# A minibinder against a Sel1 repeat family protein

The starting design is a 65-residue minibinder that sets two helices and their connecting loop against its target, a Sel1 repeat family protein from Rhodobacterales.

Target sequence: MKFFKFSYQGIPEAQFNLALLYSNGLGVPKNYRLALYWSWQAHLNNHETAINRVNIIYDLIDEKLRNSVAQTIIDEMLLIAQSGDRAAPLKLGTTYLGLFVEAQYKAAYLWLSISQAYGEERASAFMEEAASQMTLEEVLAQQEEAQKAFDSIIKND

Starting binder: MSESERRKRELAREFAEFVIQFLRSLPESGNSFDPDEPPDLTPAQEEDYARIIAISRELNRLLDQ

Co-folded model of the target and the binder:
Amino acid sequence: MKFFKFSYQGIPEAQFNLALLYSNGLGVPKNYRLALYWSWQAHLNNHETAINRVNIIYDLIDEKLRNSVAQTIIDEMLLIAQSGDRAAPLKLGTTYLGLFVEAQYKAAYLWLSISQAYGEERASAFMEEAASQMTLEEVLAQQEEAQKAFDSIIKND
Amino acid sequence: MSESERRKRELAREFAEFVIQFLRSLPESGNSFDPDEPPDLTPAQEEDYARIIAISRELNRLLDQ
């Protein structure tokens, strides 16, 4: 019975350990793509040290693979965000900013503004980071795109 | 290969199997969850979750040696 207590740290810890197994080929064939994928997922779920593993693996692989993993996570997370998941917009925004070889500032701004609309206070600093790399015209255009995406999510929810 | 190394590899294989199985059993939000809105787990998923935690702790202990 006491083992049924839900713990948020259990899931990120499992993702982090899975990344370590793939990074070292322990019990599974070594695979840096999967190691990056799972360490970033742990990072998105607030694992305190997963980012250190991400950085190590990131330096071991080429740019094509870095962007491929980032795009895989984005594609999966877009479906989750479209379903109305309130945590997914922040994860999309931070992935657009932090996992791609070249940060995707316009896409990040869009999803971070949706995250802020959900009341996520962490979104504001990331939005400012994205906006600092954009023209005013680009920011205003992304505000309109964010409105369209938000309306689509709410209409289909 | 030492008994410790054999045990480590066995636990690592089991861990990978159980974590992948558990994450696939979650609803559409799979690998993502909101700490403020955790998913409701079935009794079977709760049992898998508890086993994953136990294996994780032992594997971390062996990897730190």

Binder helix 1 covers a largely hydrophobic surface that includes target I11, A14, L18, L21, L26 and W38. The loop reaches target Y37, N45 and K91, while helix 2 hydrogen-bonds to target S7, E13 and N17. All structures and binding effects here come from computation, not measurement. Each round mutates the running best, initially the starting design, and is judged against it.

## The helix faces and connecting loop

Round 1. Does A12D make this a better or a worse binder?

Result: A far worse binder, by prediction. Binder A12 in helix 1 nestles against target L21 and L26, whereas the aspartate variant has no reliable placement. A charge between two leucines is probably costly to bury.

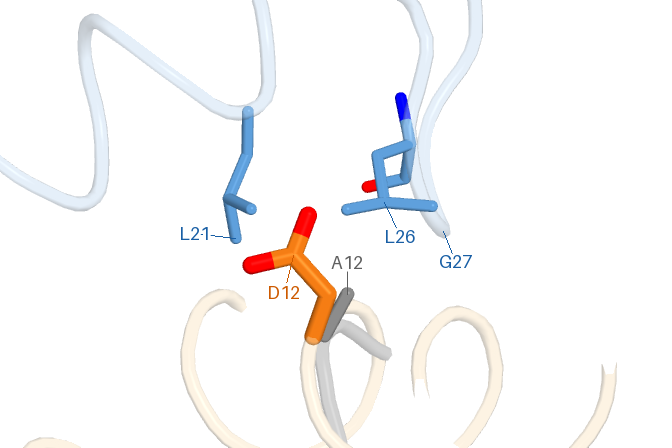
A12D laid onto the earlier pose, with the old side chain gray, the new one orange, and target L21, L26 and G27 blue. In every panel, a dashed line is a polar contact in that particular model; the discussion ignores those that don't recur across predictions.

Round 2. Is binding increased, decreased or unchanged by Y49L?

Result: Essentially unchanged in the model. Binder Y49 in helix 2 hydrogen-bonds to the target S7 backbone and touches G10 and I11. Leucine loses the bond but rests against target S7 and I11, which may compensate. Tyrosine stays.

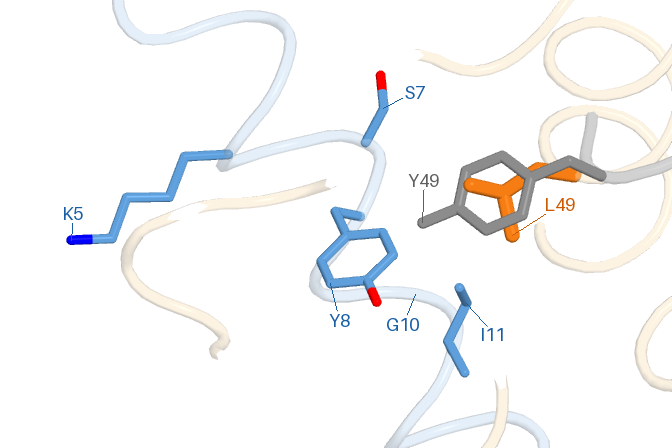
Y49L with target K5, S7, Y8, G10 and I11.

Round 3. Does E37Q reduce affinity for the target?

Result: No, predicted affinity stays about the same. Neither side chain at this loop position keeps a lasting target contact, so the charge seems to matter little. Glutamate stays.

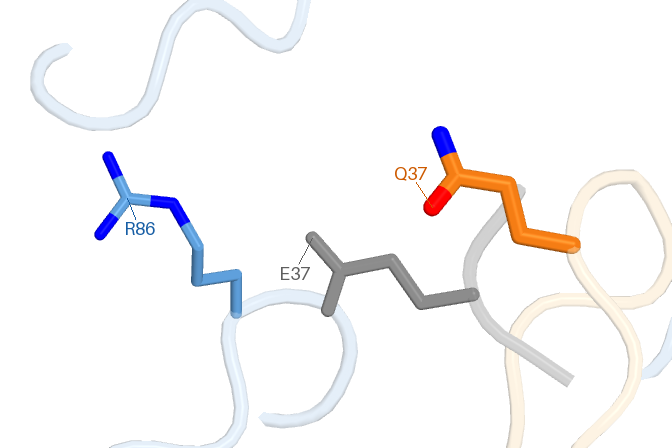
E37Q with target R86.

Round 4. Is the N60E variant worse at binding than the running best?

Result: Yes, it is predicted to be much worse. Binder N60 in helix 2 hydrogen-bonds to target E13. Glutamate cannot donate that bond and probably repels E13, and no dependable bound arrangement emerges.

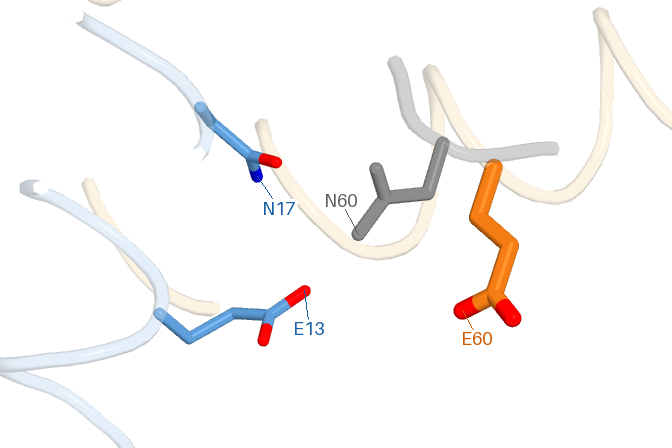
N60E laid onto the earlier pose, with target E13 and N17.

Round 5. Would S56P be a step backward?

Result: Yes, modelled binding worsens sharply. Binder S56 hydrogen-bonds to target N17. Proline lacks the hydroxyl and likely distorts helix 2, and the variant's position on the target is uncertain.

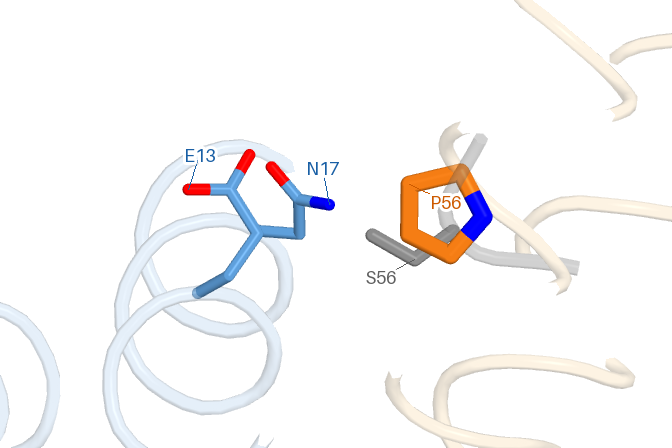
S56P laid onto the earlier pose, with target E13 and N17.

Round 6. Does P39Q give a better or a worse binder?

Result: A worse one, as computed. Binder P39 has no stable target partner, yet the glutamine variant cannot be placed reliably. Contacts do not explain this, though proline may help shape the loop.

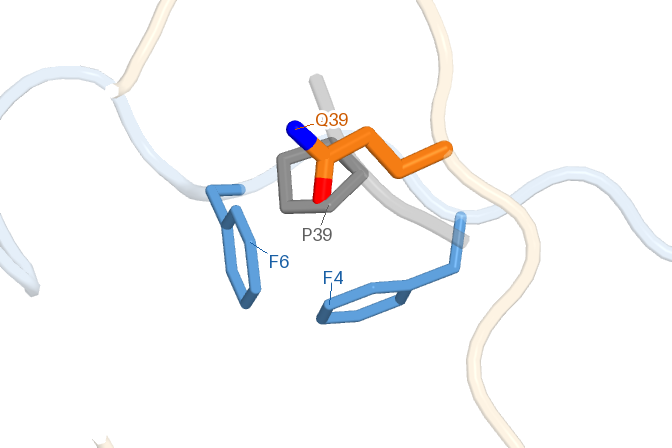
P39Q with target F4 and F6.

Round 7. Does D36Y leave binding increased, decreased or unchanged?

Result: Decreased, by prediction. Binder D36, also in the loop, makes no persistent target contact, and tyrosine leaves the binding mode unresolved. The contacts offer no reason.

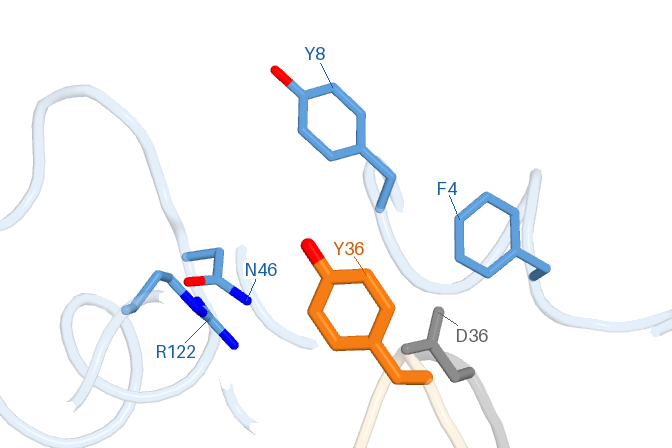
D36Y with target F4, Y8, N46 and R122.

Round 8. Does L23G reduce affinity?

Result: Yes, predicted affinity falls steeply. Binder L23 in helix 1 leans on target W38, and the glycine variant finds no convincing fit. Lost hydrophobic contact and a more flexible helix could both contribute.

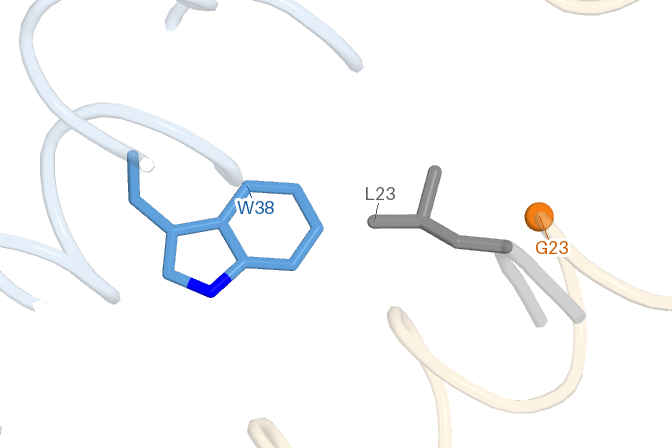
L23G with target W38.

## Helix 2 and the loop around target G10 and I11

Round 9. Is the I52V variant worse at binding than the running best?

Result: No, it is predicted to be better, and becomes the running best. Binder I52 in helix 2 only grazes target A14, and valine grazes G10 and A14. Elsewhere, binder I20 now meets target L18, binder L26 meets target I11, and binder G30 gains a backbone hydrogen bond with target N45, while binder S32 leaves target M77. The smaller side chain may let the binder seat more comfortably.

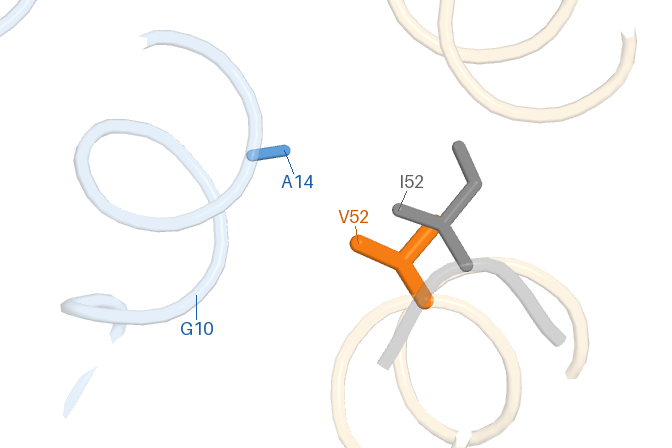
I52V with target G10 and A14.

Round 10. Would F33A with Y49L be a step backward?

Result: Yes, computed binding worsens. Binder F33 in the loop lies against target Y8, I11, P12 and N45, with a backbone hydrogen bond to K91, whereas alanine merely brushes R86. In the running best, binder Y49 contacts target Y8, G10 and I11 and bonds to the Q9 and G10 backbone, while leucine meets only S7. The binder shifts, and its G30 and N31 lose hydrogen bonds. Since Y49L was tolerated earlier, F33A is a suspect, but that was on a different background.

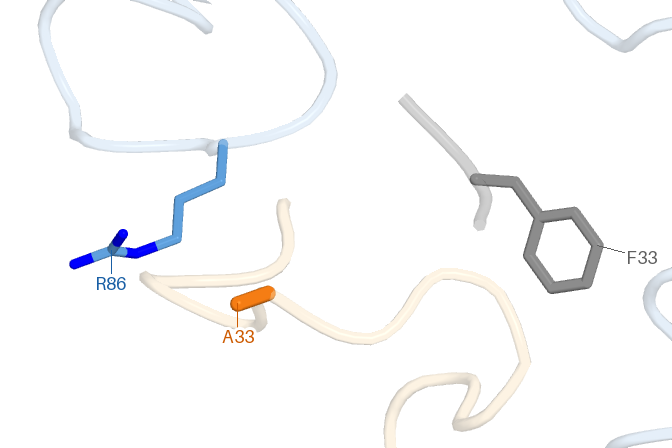
F33A with target R86, the old binder laid onto the new pose.

Round 11. Do N31Y and Y49S together make a better or a worse binder?

Result: A much worse binder in the model. Binder N31 in the loop hydrogen-bonds to target Q15 and Y37, touches Q41 and has a backbone bond with K91. Tyrosine trades these for packing against target Y37 and W38. Binder S49 bonds to target S7 but gives up the ring's contacts. Either loss could be responsible.

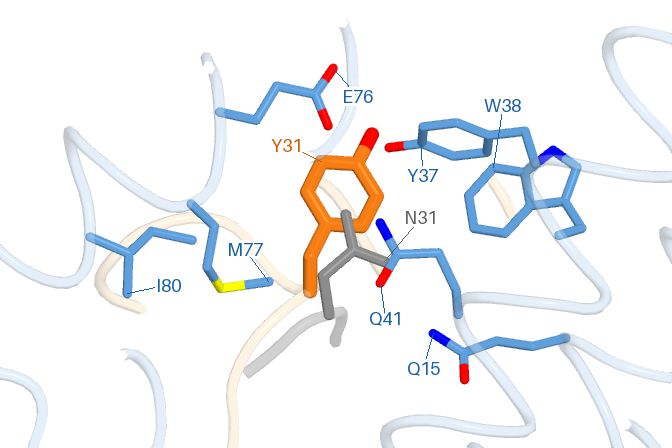
N31Y with target Q15, Y37, W38, Q41, E76, M77 and I80.

Round 12. Is binding increased, decreased or unchanged by S56N?

Result: Increased, as predicted by the model, so S56N joins I52V in the running best. Asparagine keeps serine's hydrogen bond to target N17, adds one to the G10 backbone and rests against E13. Binder L59 also gains contact with target N17. The longer amide apparently bridges polar groups that serine cannot span.

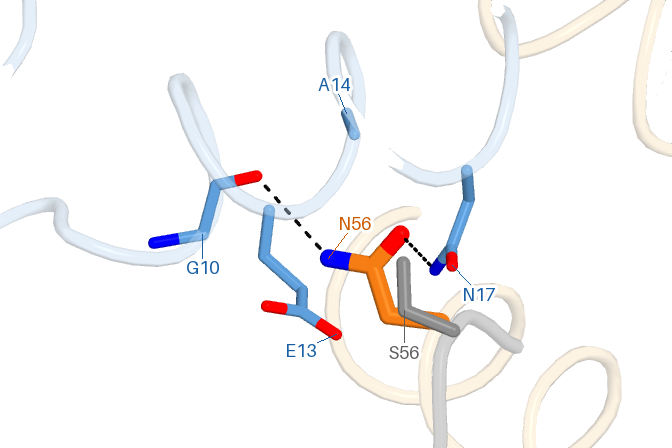
S56N with target G10, E13, A14 and N17.

Round 13. Does Y49F reduce affinity?

Result: Yes, a large reduction is predicted. Phenylalanine still touches target Y8 and I11, but without the hydroxyl it loses the bonds to the Q9 and G10 backbone. Leucine also lacks a hydroxyl and was tolerated in round 2, when tyrosine bonded to target S7, so the hydroxyl's value probably depends on how the binder sits.

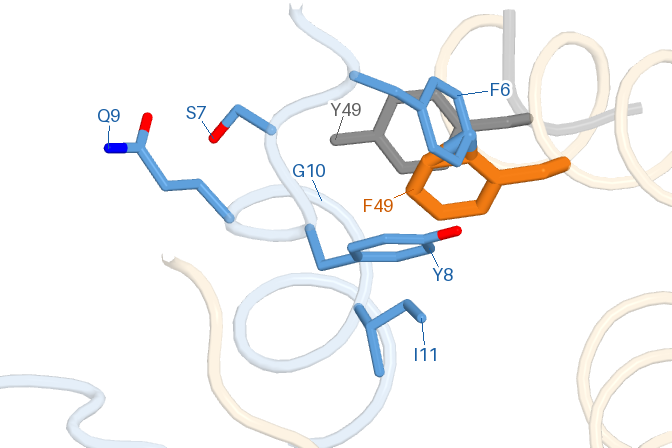
Y49F with target F6, S7, Y8, Q9, G10 and I11.

Round 14. Is the variant with F33L and P35A worse at binding than the running best?

Result: Yes, it is computed to be worse. Binder L33 retains target I11 and N45 but loses Y8, P12 and the backbone bond with K91. Binder P35 skims target Q9 and N46, while alanine skims K5. Reduced aromatic packing or a looser loop may be to blame, and this pair cannot separate the two.

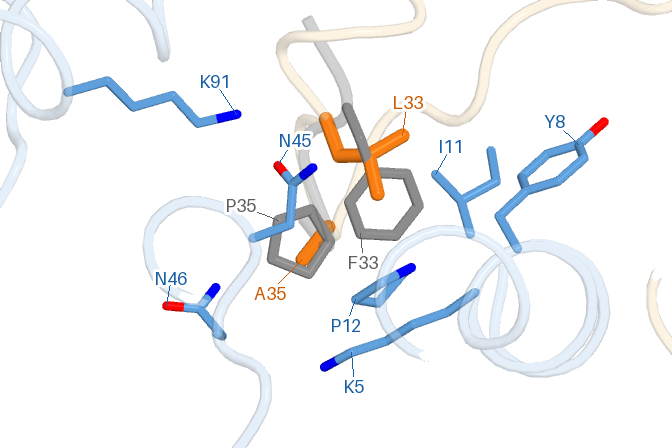
F33L and P35A with target K5, Y8, I11, P12, N45, N46 and K91.

Round 15. Would V52A be a step backward?

Result: Yes, predicted binding worsens greatly. Binder V52 only lightly touches target G10 and A14, yet alanine yields no trustworthy placement. Together with round 9, this suggests a preferred size, with isoleucine somewhat bulky and alanine too small to support the local packing.

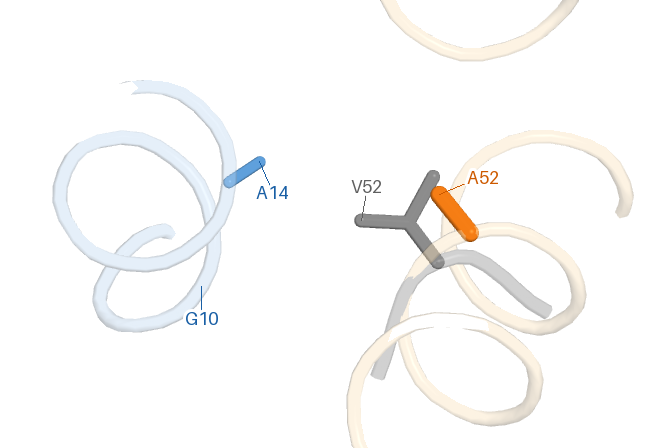
V52A with target G10 and A14.

## The hydrophobic surface from target W38 to L26

Round 16. Do I20T and L23F together make a better or a worse binder?

Result: A better binder by prediction, and both helix 1 mutations enter the running best. Binder L23 touches target Q15 and W38, and phenylalanine extends this to I11 and L18. Binder T20 retains little of isoleucine's contact with target L18, but binder F15 and V19 now reach that leucine. Some contacts go, including binder L26 with target I11. The larger ring plausibly fills the hydrophobic patch, although neither mutation is tested alone.

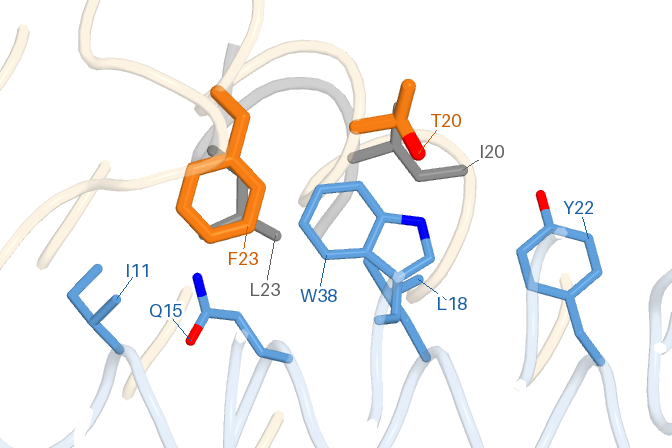
L23F and I20T with target I11, Q15, L18, Y22 and W38.

Round 17. Does L63A leave binding increased, decreased or unchanged?

Result: Greatly decreased in the model. Binder L63, near the end of helix 2, has only glancing contact with target L26, yet the alanine variant has no clear binding mode. So slight a contact hardly explains the loss, though leucine may support the binder's own fold.

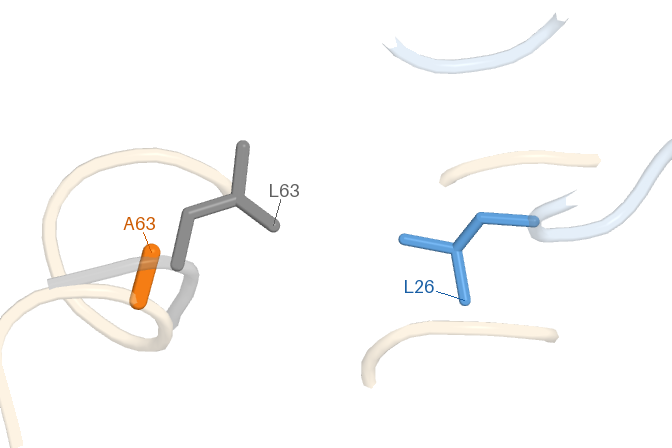
L63A laid onto the earlier pose, with target L26.

## The whole interface

The best design overall carries I20T, L23F, I52V and S56N. It is predicted to bind far better than the start, with a confidently modelled interface.

Final binder: MSESERRKRELAREFAEFVTQFFRSLPESGNSFDPDEPPDLTPAQEEDYARVIAINRELNRLLDQ

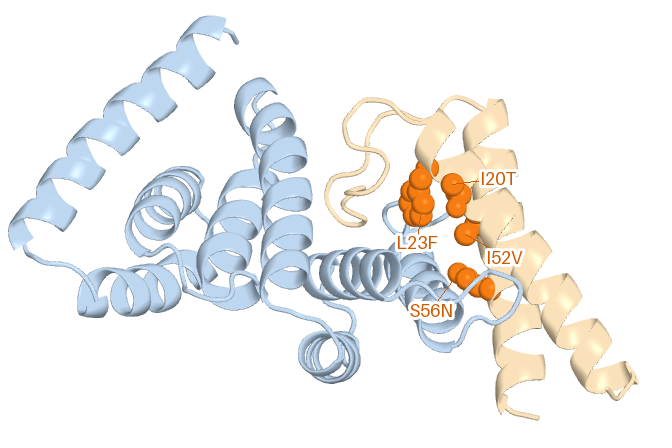
The final complex, with the target pale blue, the binder pale orange, and side chains that differ from the start as orange spheres.

On binder helix 1, the predictions favor a hydrophobic face: small A12 against target L21 and L26, F15 and V19 over target L18, and F23, accompanied by T20, spanning target I11, L18 and W38. On helix 2, they favor hydrogen-bond donors: Y49 toward the target G10 backbone, N56 bridging target G10 and N17, and neutral N60 beside target E13. In the loop, they favor keeping polar N31 by target Y37 and aromatic F33 by target Y8 and I11, though that evidence comes from paired mutations.

The predictions argue against acidic side chains at binder positions 12 and 60, glycine at 23, proline at 56 and phenylalanine at 49. They also favor keeping binder D36, P39, V52 and L63, which touch the target little or not at all yet fare poorly with the replacements tried.